The binder covers a mostly helical surface of a VapB-type antitoxin from Vulcanisaeta, where hydrophobic side chains lie among glutamates and arginines, and it extends onto neighbouring loops and a strand. It is an antibody Fv of 237 residues, numbered sequentially along each chain rather than by an antibody convention. All structures here are computed, and each change in binding reflects how a prediction model rates the variant's interface, with nothing measured.

Target sequence: MSIDIPEEIRRIVEEITINKLSDIKGKTETLSFVDSVIEELRKRGINLNDDLEAMVRPYIVDILWTLRKRGTVSMDDDLLHFSVTKQGS

Starting design: VH: QVQLQQSGPRLVRPSQTLSLTCAISGDSITKIYDLWSWIRQSPSRGLEWLGRTYNQLIWLNDYAVSVKSRITVNPDTSRNQFTLQLNSVTPEDTALYYCAREVTKSILSGLIRVDYWGQGTLVTVSS VL: QSALTQPASVSGSPGQSITISCTGTSSNIGFSDSVNWYQQHPDKAPKVLLYEVTKRASGVSSRFSGSKSGNTASLTISGLQAEDQADYHCSSVTDNYETVFGGGTKLTVL

Backbone model:
Amino acid sequence: MSIDIPEEIRRIVEEITINKLSDIKGKTETLSFVDSVIEELRKRGINLNDDLEAMVRPYIVDILWTLRKRGTVSMDDDLLHFSVTKQGS
Amino acid sequence: QVQLQQSGPRLVRPSQTLSLTCAISGDSITKIYDLWSWIRQSPSRGLEWLGRTYNQLIWLNDYAVSVKSRITVNPDTSRNQFTLQLNSVTPEDTALYYCAREVTKSILSGLIRVDYWGQGTLVTVSS
Amino acid sequence: QSALTQPASVSGSPGQSITISCTGTSSNIGFSDSVNWYQQHPDKAPKVLLYEVTKRASGVSSRFSGSKSGNTASLTISGLQAEDQADYHCSSVTDNYETVFGGGTKLTVL
Repeated sequence: MSIDIPEEIRRIVEEITINKLSDIKGKTETLSFVDSVIEELRKRGINLNDDLEAMVRPYIVDILWTLRKRGTVSMDDDLLHFSVTKQGS
Repeated sequence: QVQLQQSGPRLVRPSQTLSLTCAISGDSITKIYDLWSWIRQSPSRGLEWLGRTYNQLIWLNDYAVSVKSRITVNPDTSRNQFTLQLNSVTPEDTALYYCAREVTKSILSGLIRVDYWGQGTLVTVSS
Repeated sequence: QSALTQPASVSGSPGQSITISCTGTSSNIGFSDSVNWYQQHPDKAPKVLLYEVTKRASGVSSRFSGSKSGNTASLTISGLQAEDQADYHCSSVTDNYETVFGGGTKLTVL
């Protein structure tokens, strides 16, 4: 549970995560998804030093866990894989 | 400038469904940090939050326990508006109804406030 | 009835300071800093004064200040003016992500 990420970075991470989740089709490896969010942050010019990245990675998992509690994401008990709940299908 | 414009009938008979619509201008209903709520006000109860709808990948709802069995709040993304349906109304549901925008700074936190209110619609439930 | 308890009325004279209390539980005010205050003049919709316990909304005078301790939040209005005569509502968000309001306080400026 990380709370030391700058507010502007938190919002960008949340937006990227939500946008990428909308493209998920089927069972997805959690760590690969986290890597893809980090890559997108770098593509947008966010300078992630090692300390900041170490806070952002678990924050992305916290987002997935929160969305699981709300029913948006289905996640294995071991947290290794997840899928996205379909809407309107 | 965000504006919330309400419409719907002002008189509803007991046991019927109260239905109101809130049209949004100056903002998109789909933004992840904006939550779309109904709040009512009466002399005996003060302000009473009823529920919200919001978009965090799928459309989600939160409803007040007191009305949870009777309430539905639905988005209409094509018209950029949202609705209230409150079933099985009684005279105790007579109130001034507001639609509202609530905002949060994070999907992880409950730091939420109301920053825009509709004009209010006085709905009377009476025979 | 109301999830949060406020005094029904408070009065003060111009230039004085007044404080309005808002008492909840560990599941709402004690749970997080989502504690907000709204001002409502007659026949108007409420408007946000304070949010996140102490933060003033845009255009709100520094005469308005907020605090909380445990399960009780407080709104303080210093240098009371006639235009401050209104209803004041506190609000919080519960651990179930629900917004709750206090019963409201009518402020009379004598």

Each trial mutates the parent, meaning the best design so far, and is compared with it.

Trial 1, heavy Y33E: binding is predicted to be far looser than the parent's. In CDR-H1, the tyrosine lies against target R11, E14 and E15, hydrogen bonding to E14 and to the backbone of R11. The variant cannot be placed reliably, so its contacts are unknown. Glutamate probably suffers both from losing the ring and from bringing negative charge to an acidic stretch of helix.

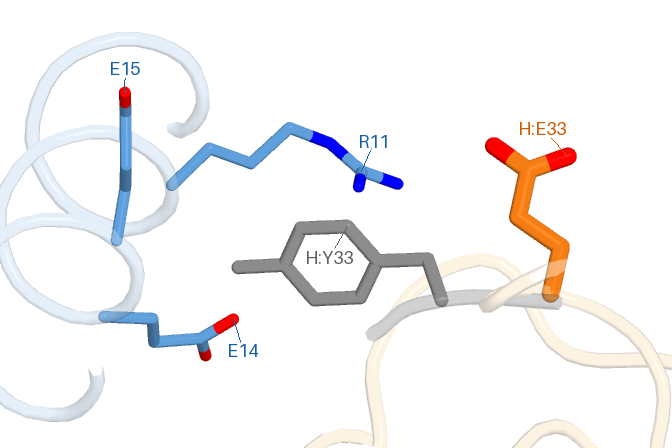
Heavy Y33E with target R11, E14 and E15, showing the old side chain in gray, the new one in orange and the target's residues in blue. The close-ups each come from a single predicted structure, whose polar contacts are dashed; the description keeps to bonds found in a majority of the models.

Trial 2, heavy Y33L, is modelled as a worse binder of this target than the parent. Again no dependable binding geometry emerges. Leucine adds no charge, which may explain the milder loss, but hydrophobic bulk alone does not seem to replace the tyrosine's flat ring and its hydrogen bonds to target R11 and E14.

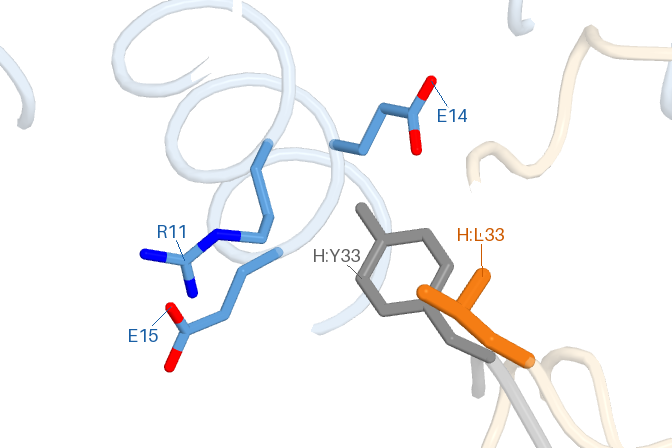
Heavy Y33L beside target R11, E14 and E15.

In trial 3, heavy Q56L+L57M is predicted to leave binding about unchanged, and the parent stays. In CDR-H2, heavy 56 trades a hydrogen bond to target R70 for packing against L67 and R70. Methionine at heavy 57 keeps target L21 and V84 but gives up S22 and T72. Nearby, heavy W59 loses its backbone hydrogen bond to target Q87, and heavy L60 leaves target R70. Gains and losses may cancel, though the two mutations cannot be judged separately.

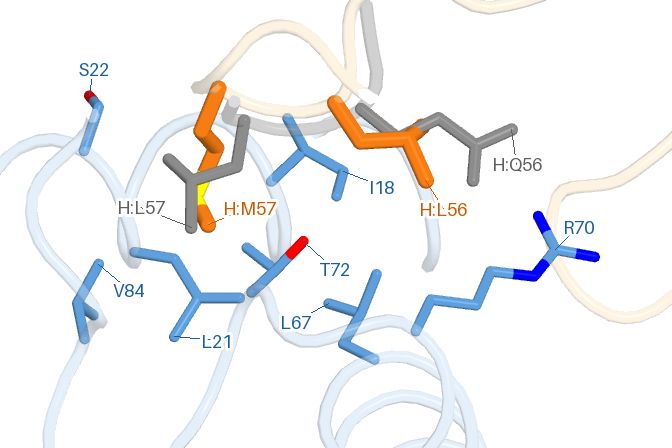
Heavy Q56L+L57M with target I18, L21, S22, L67, R70, T72 and V84.

Under heavy L57V, trial 4, predicted affinity rises sharply, and the variant becomes the parent. Valine keeps target L21 and T72, releases S22 and V84, and picks up I18. Heavy Q56 gains a backbone hydrogen bond to target T72 and heavy I58 reaches target T85, although heavy I107 loses target I63. The shorter, branched side chain plausibly lets CDR-H2 settle more closely against the target's loops.

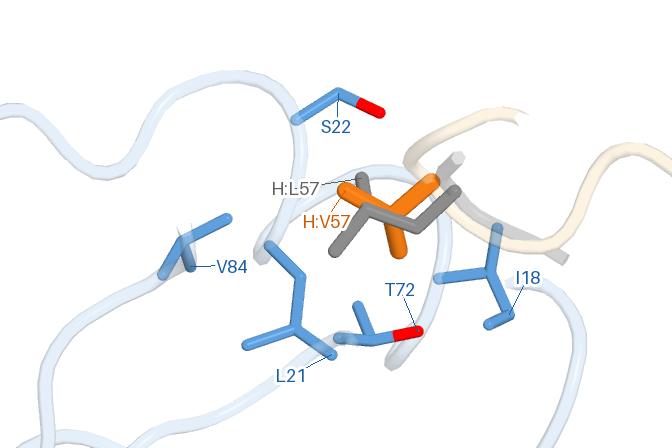
Heavy L57V among target I18, L21, S22, T72 and V84.

Trial 5, heavy Y54R: binding is expected to be much looser than the parent's. This CDR-H2 tyrosine only grazes target R70, and the arginine variant has no trustworthy placement. So slight a contact hardly explains the loss, but a positive charge beside target R70 could be repelled.

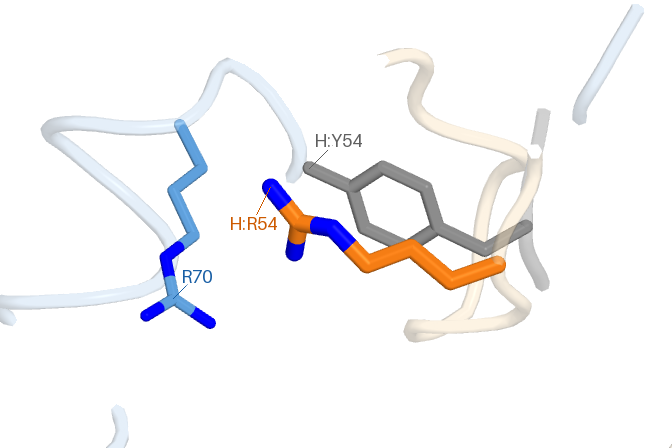
Heavy Y54R next to target R70.

Trial 6, heavy V57L+I107D, is computed to bind the target far worse than the parent does. In the parent, heavy V57 rests on target I18, L21 and T72, while heavy I107 in CDR-H3 lies against target E14 and I18 and hydrogen bonds through its backbone to E14 and R70. The variant's contacts are uncertain. Restoring leucine undoes the favourable mutation of trial 4, and aspartate near target E14 may add repulsion, though its share is not isolated.

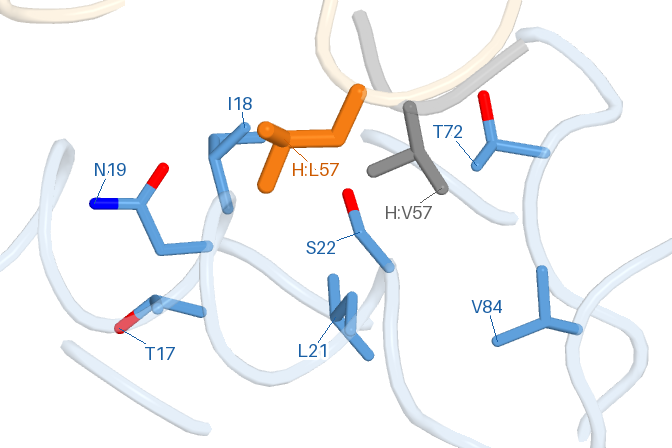
Heavy V57L, with the variant laid onto the earlier design's pose, near target I18, L21, S22, T72 and V84.

In trial 7, heavy Y33N is predicted to weaken binding greatly. The tyrosine in this parent leans on target R11 and hydrogen bonds to E14, whereas the asparagine variant finds no convincing position. Asparagine can form hydrogen bonds but is much shorter. With acidic, aliphatic and small polar replacements all falling behind, the site appears to need tyrosine's combination of reach, ring and hydroxyl.

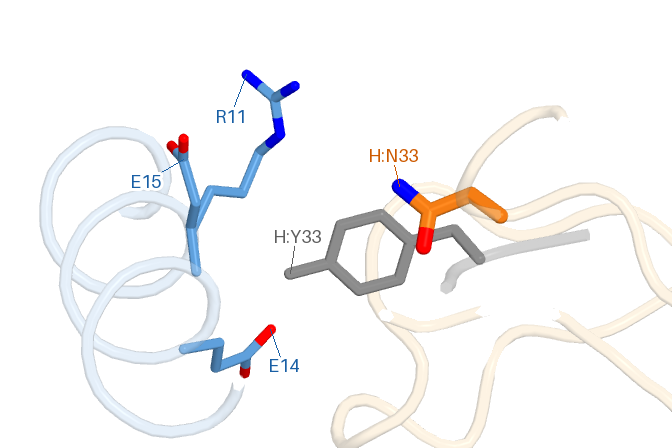
Heavy Y33N with target R11, E14 and E15.

With heavy I107Y, trial 8, modelled affinity drops steeply. Isoleucine fits against target E14 and I18 while its backbone bonds to E14 and R70, and the model cannot settle the tyrosine variant on the target. A large ring probably does not fit where the main chain must approach so closely.

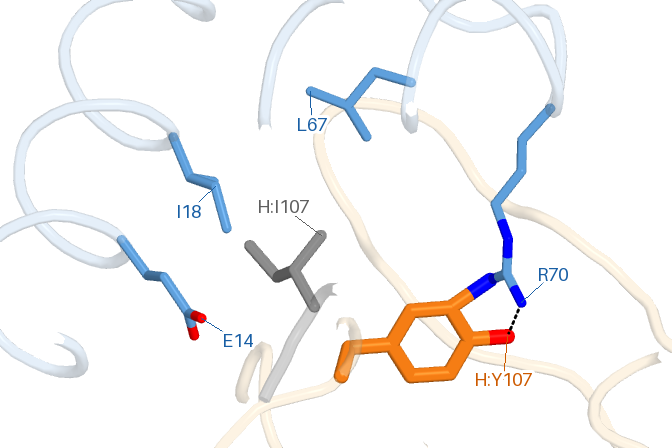
Heavy I107Y among target E14, I18, L67 and R70.

Trial 9, heavy I58M: predicted binding is looser than the parent's. Methionine keeps the isoleucine's contacts with target T72, T85 and Q87 and adds K86, but the backbone hydrogen bond from heavy Q56 to target T72 disappears. The stiffer, beta-branched isoleucine may hold CDR-H2 in a shape that matters more than the extra contact.

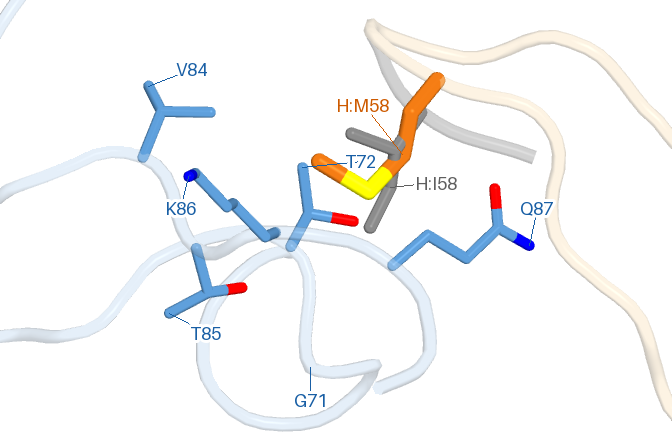
Heavy I58M with target T72, T85, K86 and Q87.

Trial 10, heavy L108D, is modelled as a poorer binder of the target than the parent. This CDR-H3 leucine covers target Y59, D62, I63 and T66 along a helix. Aspartate retains only Y59 and T66 and sits close to the like charge of target E14, and heavy Q56 again loses its bond to target T72. Reduced hydrophobic cover and charge repulsion are the likely costs.

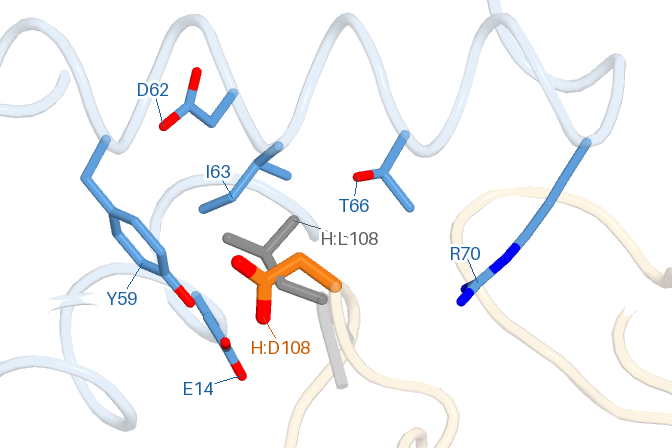
Heavy L108D with target E14, Y59, D62, I63 and T66.

In trial 11, heavy I107L+L108V is predicted to strengthen binding, and both mutations are carried forward. Leucine at heavy 107 preserves the backbone bonds to target E14 and R70 and the packing against E14 and I18. Valine at heavy 108 stays on target Y59 and I63 but leaves D62 and T66. The contacts do not explain the gain, and neither mutation can take the credit alone.

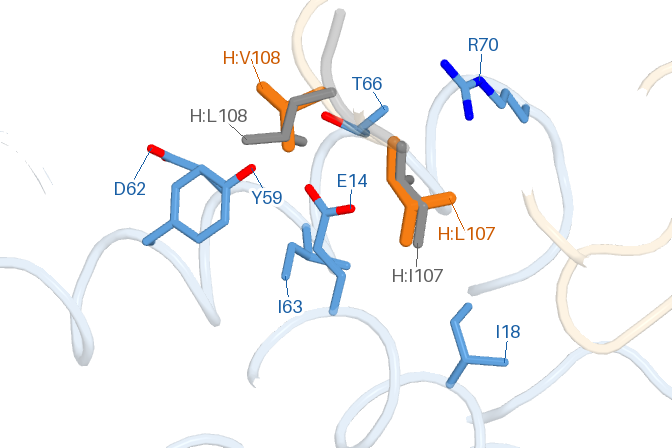
Heavy I107L+L108V with target E14, I18, Y59, D62, I63, T66 and R70.

Under heavy K105Y+L107K, trial 12, computed affinity falls a long way. The binder adopts a different pose. The backbone hydrogen bond from heavy 105 to target R10 is gone, and the tyrosine merely brushes target P58 and D62. Heavy 107 loses its hold on target E14, I18 and R70, and its lysine ends up near the positive charge of target K69. Charging this hydrophobic position is a plausible cause, but the tyrosine may also contribute.

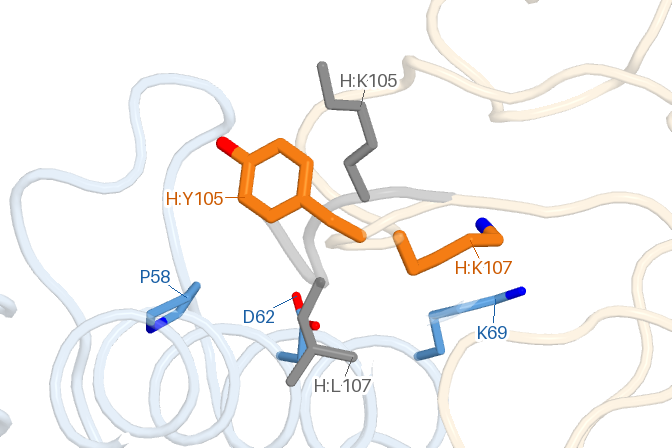
Heavy K105Y+L107K, with the old binder laid onto the new pose, near target P58, D62 and K69.

Trial 13, light Y97E: binding is expected to be tighter, and this variant is the new parent. The tyrosine in CDR-L3 makes only glancing contact with target R70, whereas glutamate forms a salt bridge with it. The gain probably comes from giving a complementary charge to an arginine that the heavy chain already engages.

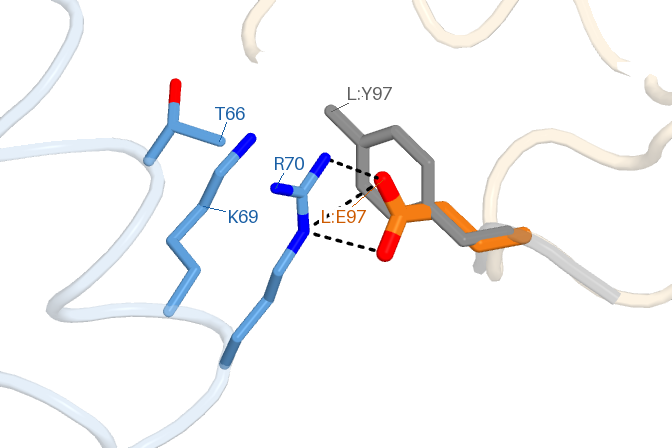
Light Y97E beside target T66, K69 and R70.

Trial 14, heavy V108P, is predicted to be a far worse binder of the target than the parent. Proline touches target Y59 and I63 just as valine does, but heavy S106 loses its hydrogen bonds to target E14 and Y59. Proline restricts the backbone and lacks an amide hydrogen, so the lost bonds may be a symptom of wider strain in CDR-H3.

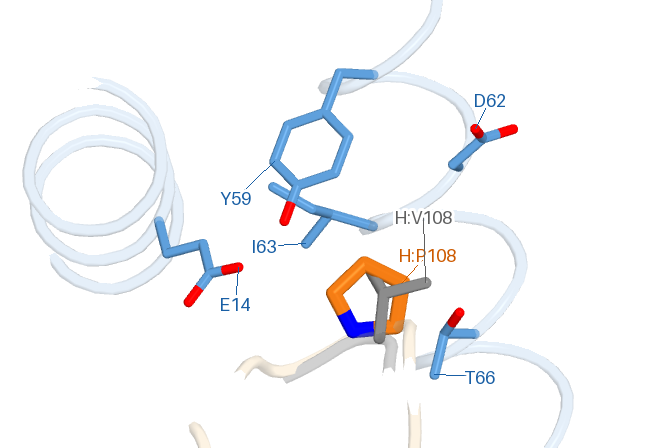
Heavy V108P with target E14, Y59, D62, I63 and T66.

In trial 15, heavy T104L is predicted to strengthen binding, and it is kept. The threonine in CDR-H3 has no consistent contact with the target, and leucine only skims target R70. Elsewhere, heavy Q56 now meets target L67, heavy L60 meets target G71, and the backbone of heavy K105 bonds to target R11, so the benefit looks like an indirect reseating of the loops. Heavy S106 loses its hydrogen bonds to target E14 and Y59 here too, which suggests that their loss alone does not explain trial 14.

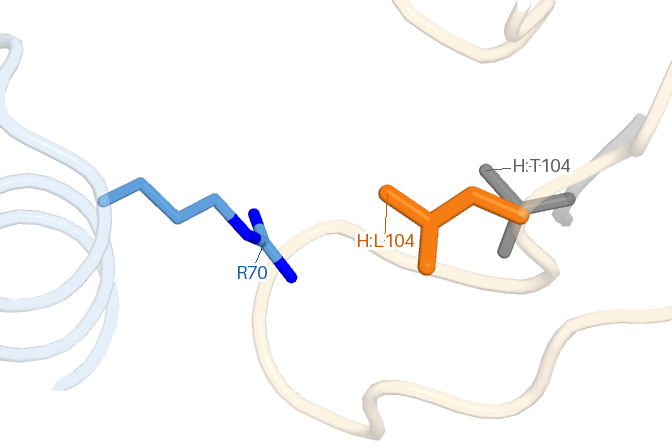
Heavy T104L next to target R70.

The best design overall carries heavy L57V+T104L+I107L+L108V and light Y97E. It is predicted to bind far better than the starting design, and its interface is modelled with confidence.

Final design: VH: QVQLQQSGPRLVRPSQTLSLTCAISGDSITKIYDLWSWIRQSPSRGLEWLGRTYNQVIWLNDYAVSVKSRITVNPDTSRNQFTLQLNSVTPEDTALYYCAREVLKSLVSGLIRVDYWGQGTLVTVSS VL: QSALTQPASVSGSPGQSITISCTGTSSNIGFSDSVNWYQQHPDKAPKVLLYEVTKRASGVSSRFSGSKSGNTASLTISGLQAEDQADYHCSSVTDNEETVFGGGTKLTVL

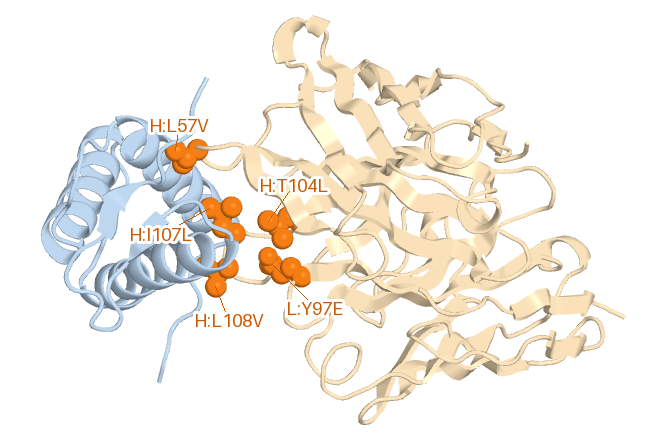
The whole final complex, with the target in pale blue, the binder in pale orange and the side chains that differ from the start as orange spheres.

On this target, the predictions favour modestly sized aliphatic side chains against the hydrophobic parts of the helices. Valine at heavy 57 suits target I18, L21 and neighbouring T72. Leucine at heavy 107 with valine at heavy 108 covers target I18, Y59 and I63, while the backbone of heavy 107 bonds to target E14 and R70. Heavy 33 is best left as tyrosine against target R11 and E14. Along the target's loops, isoleucine is preferred at heavy 58, flanked by backbone bonds from heavy Q56 and W59 to target T72 and Q87. Around target R70, the favoured arrangement is glutamate at light 97, tyrosine at heavy 54 and leucine at heavy 104.

The predictions argue against acidic side chains near target E14, positive charge near target R70, an aromatic ring at heavy 107 and proline at heavy 108. Charge at heavy 107 is also suspect, though it appears only in paired mutations. Touching more of the target is no guarantee of better predicted binding, and the side chains that fare best seem to be those that let the binder's loops sit closely against it.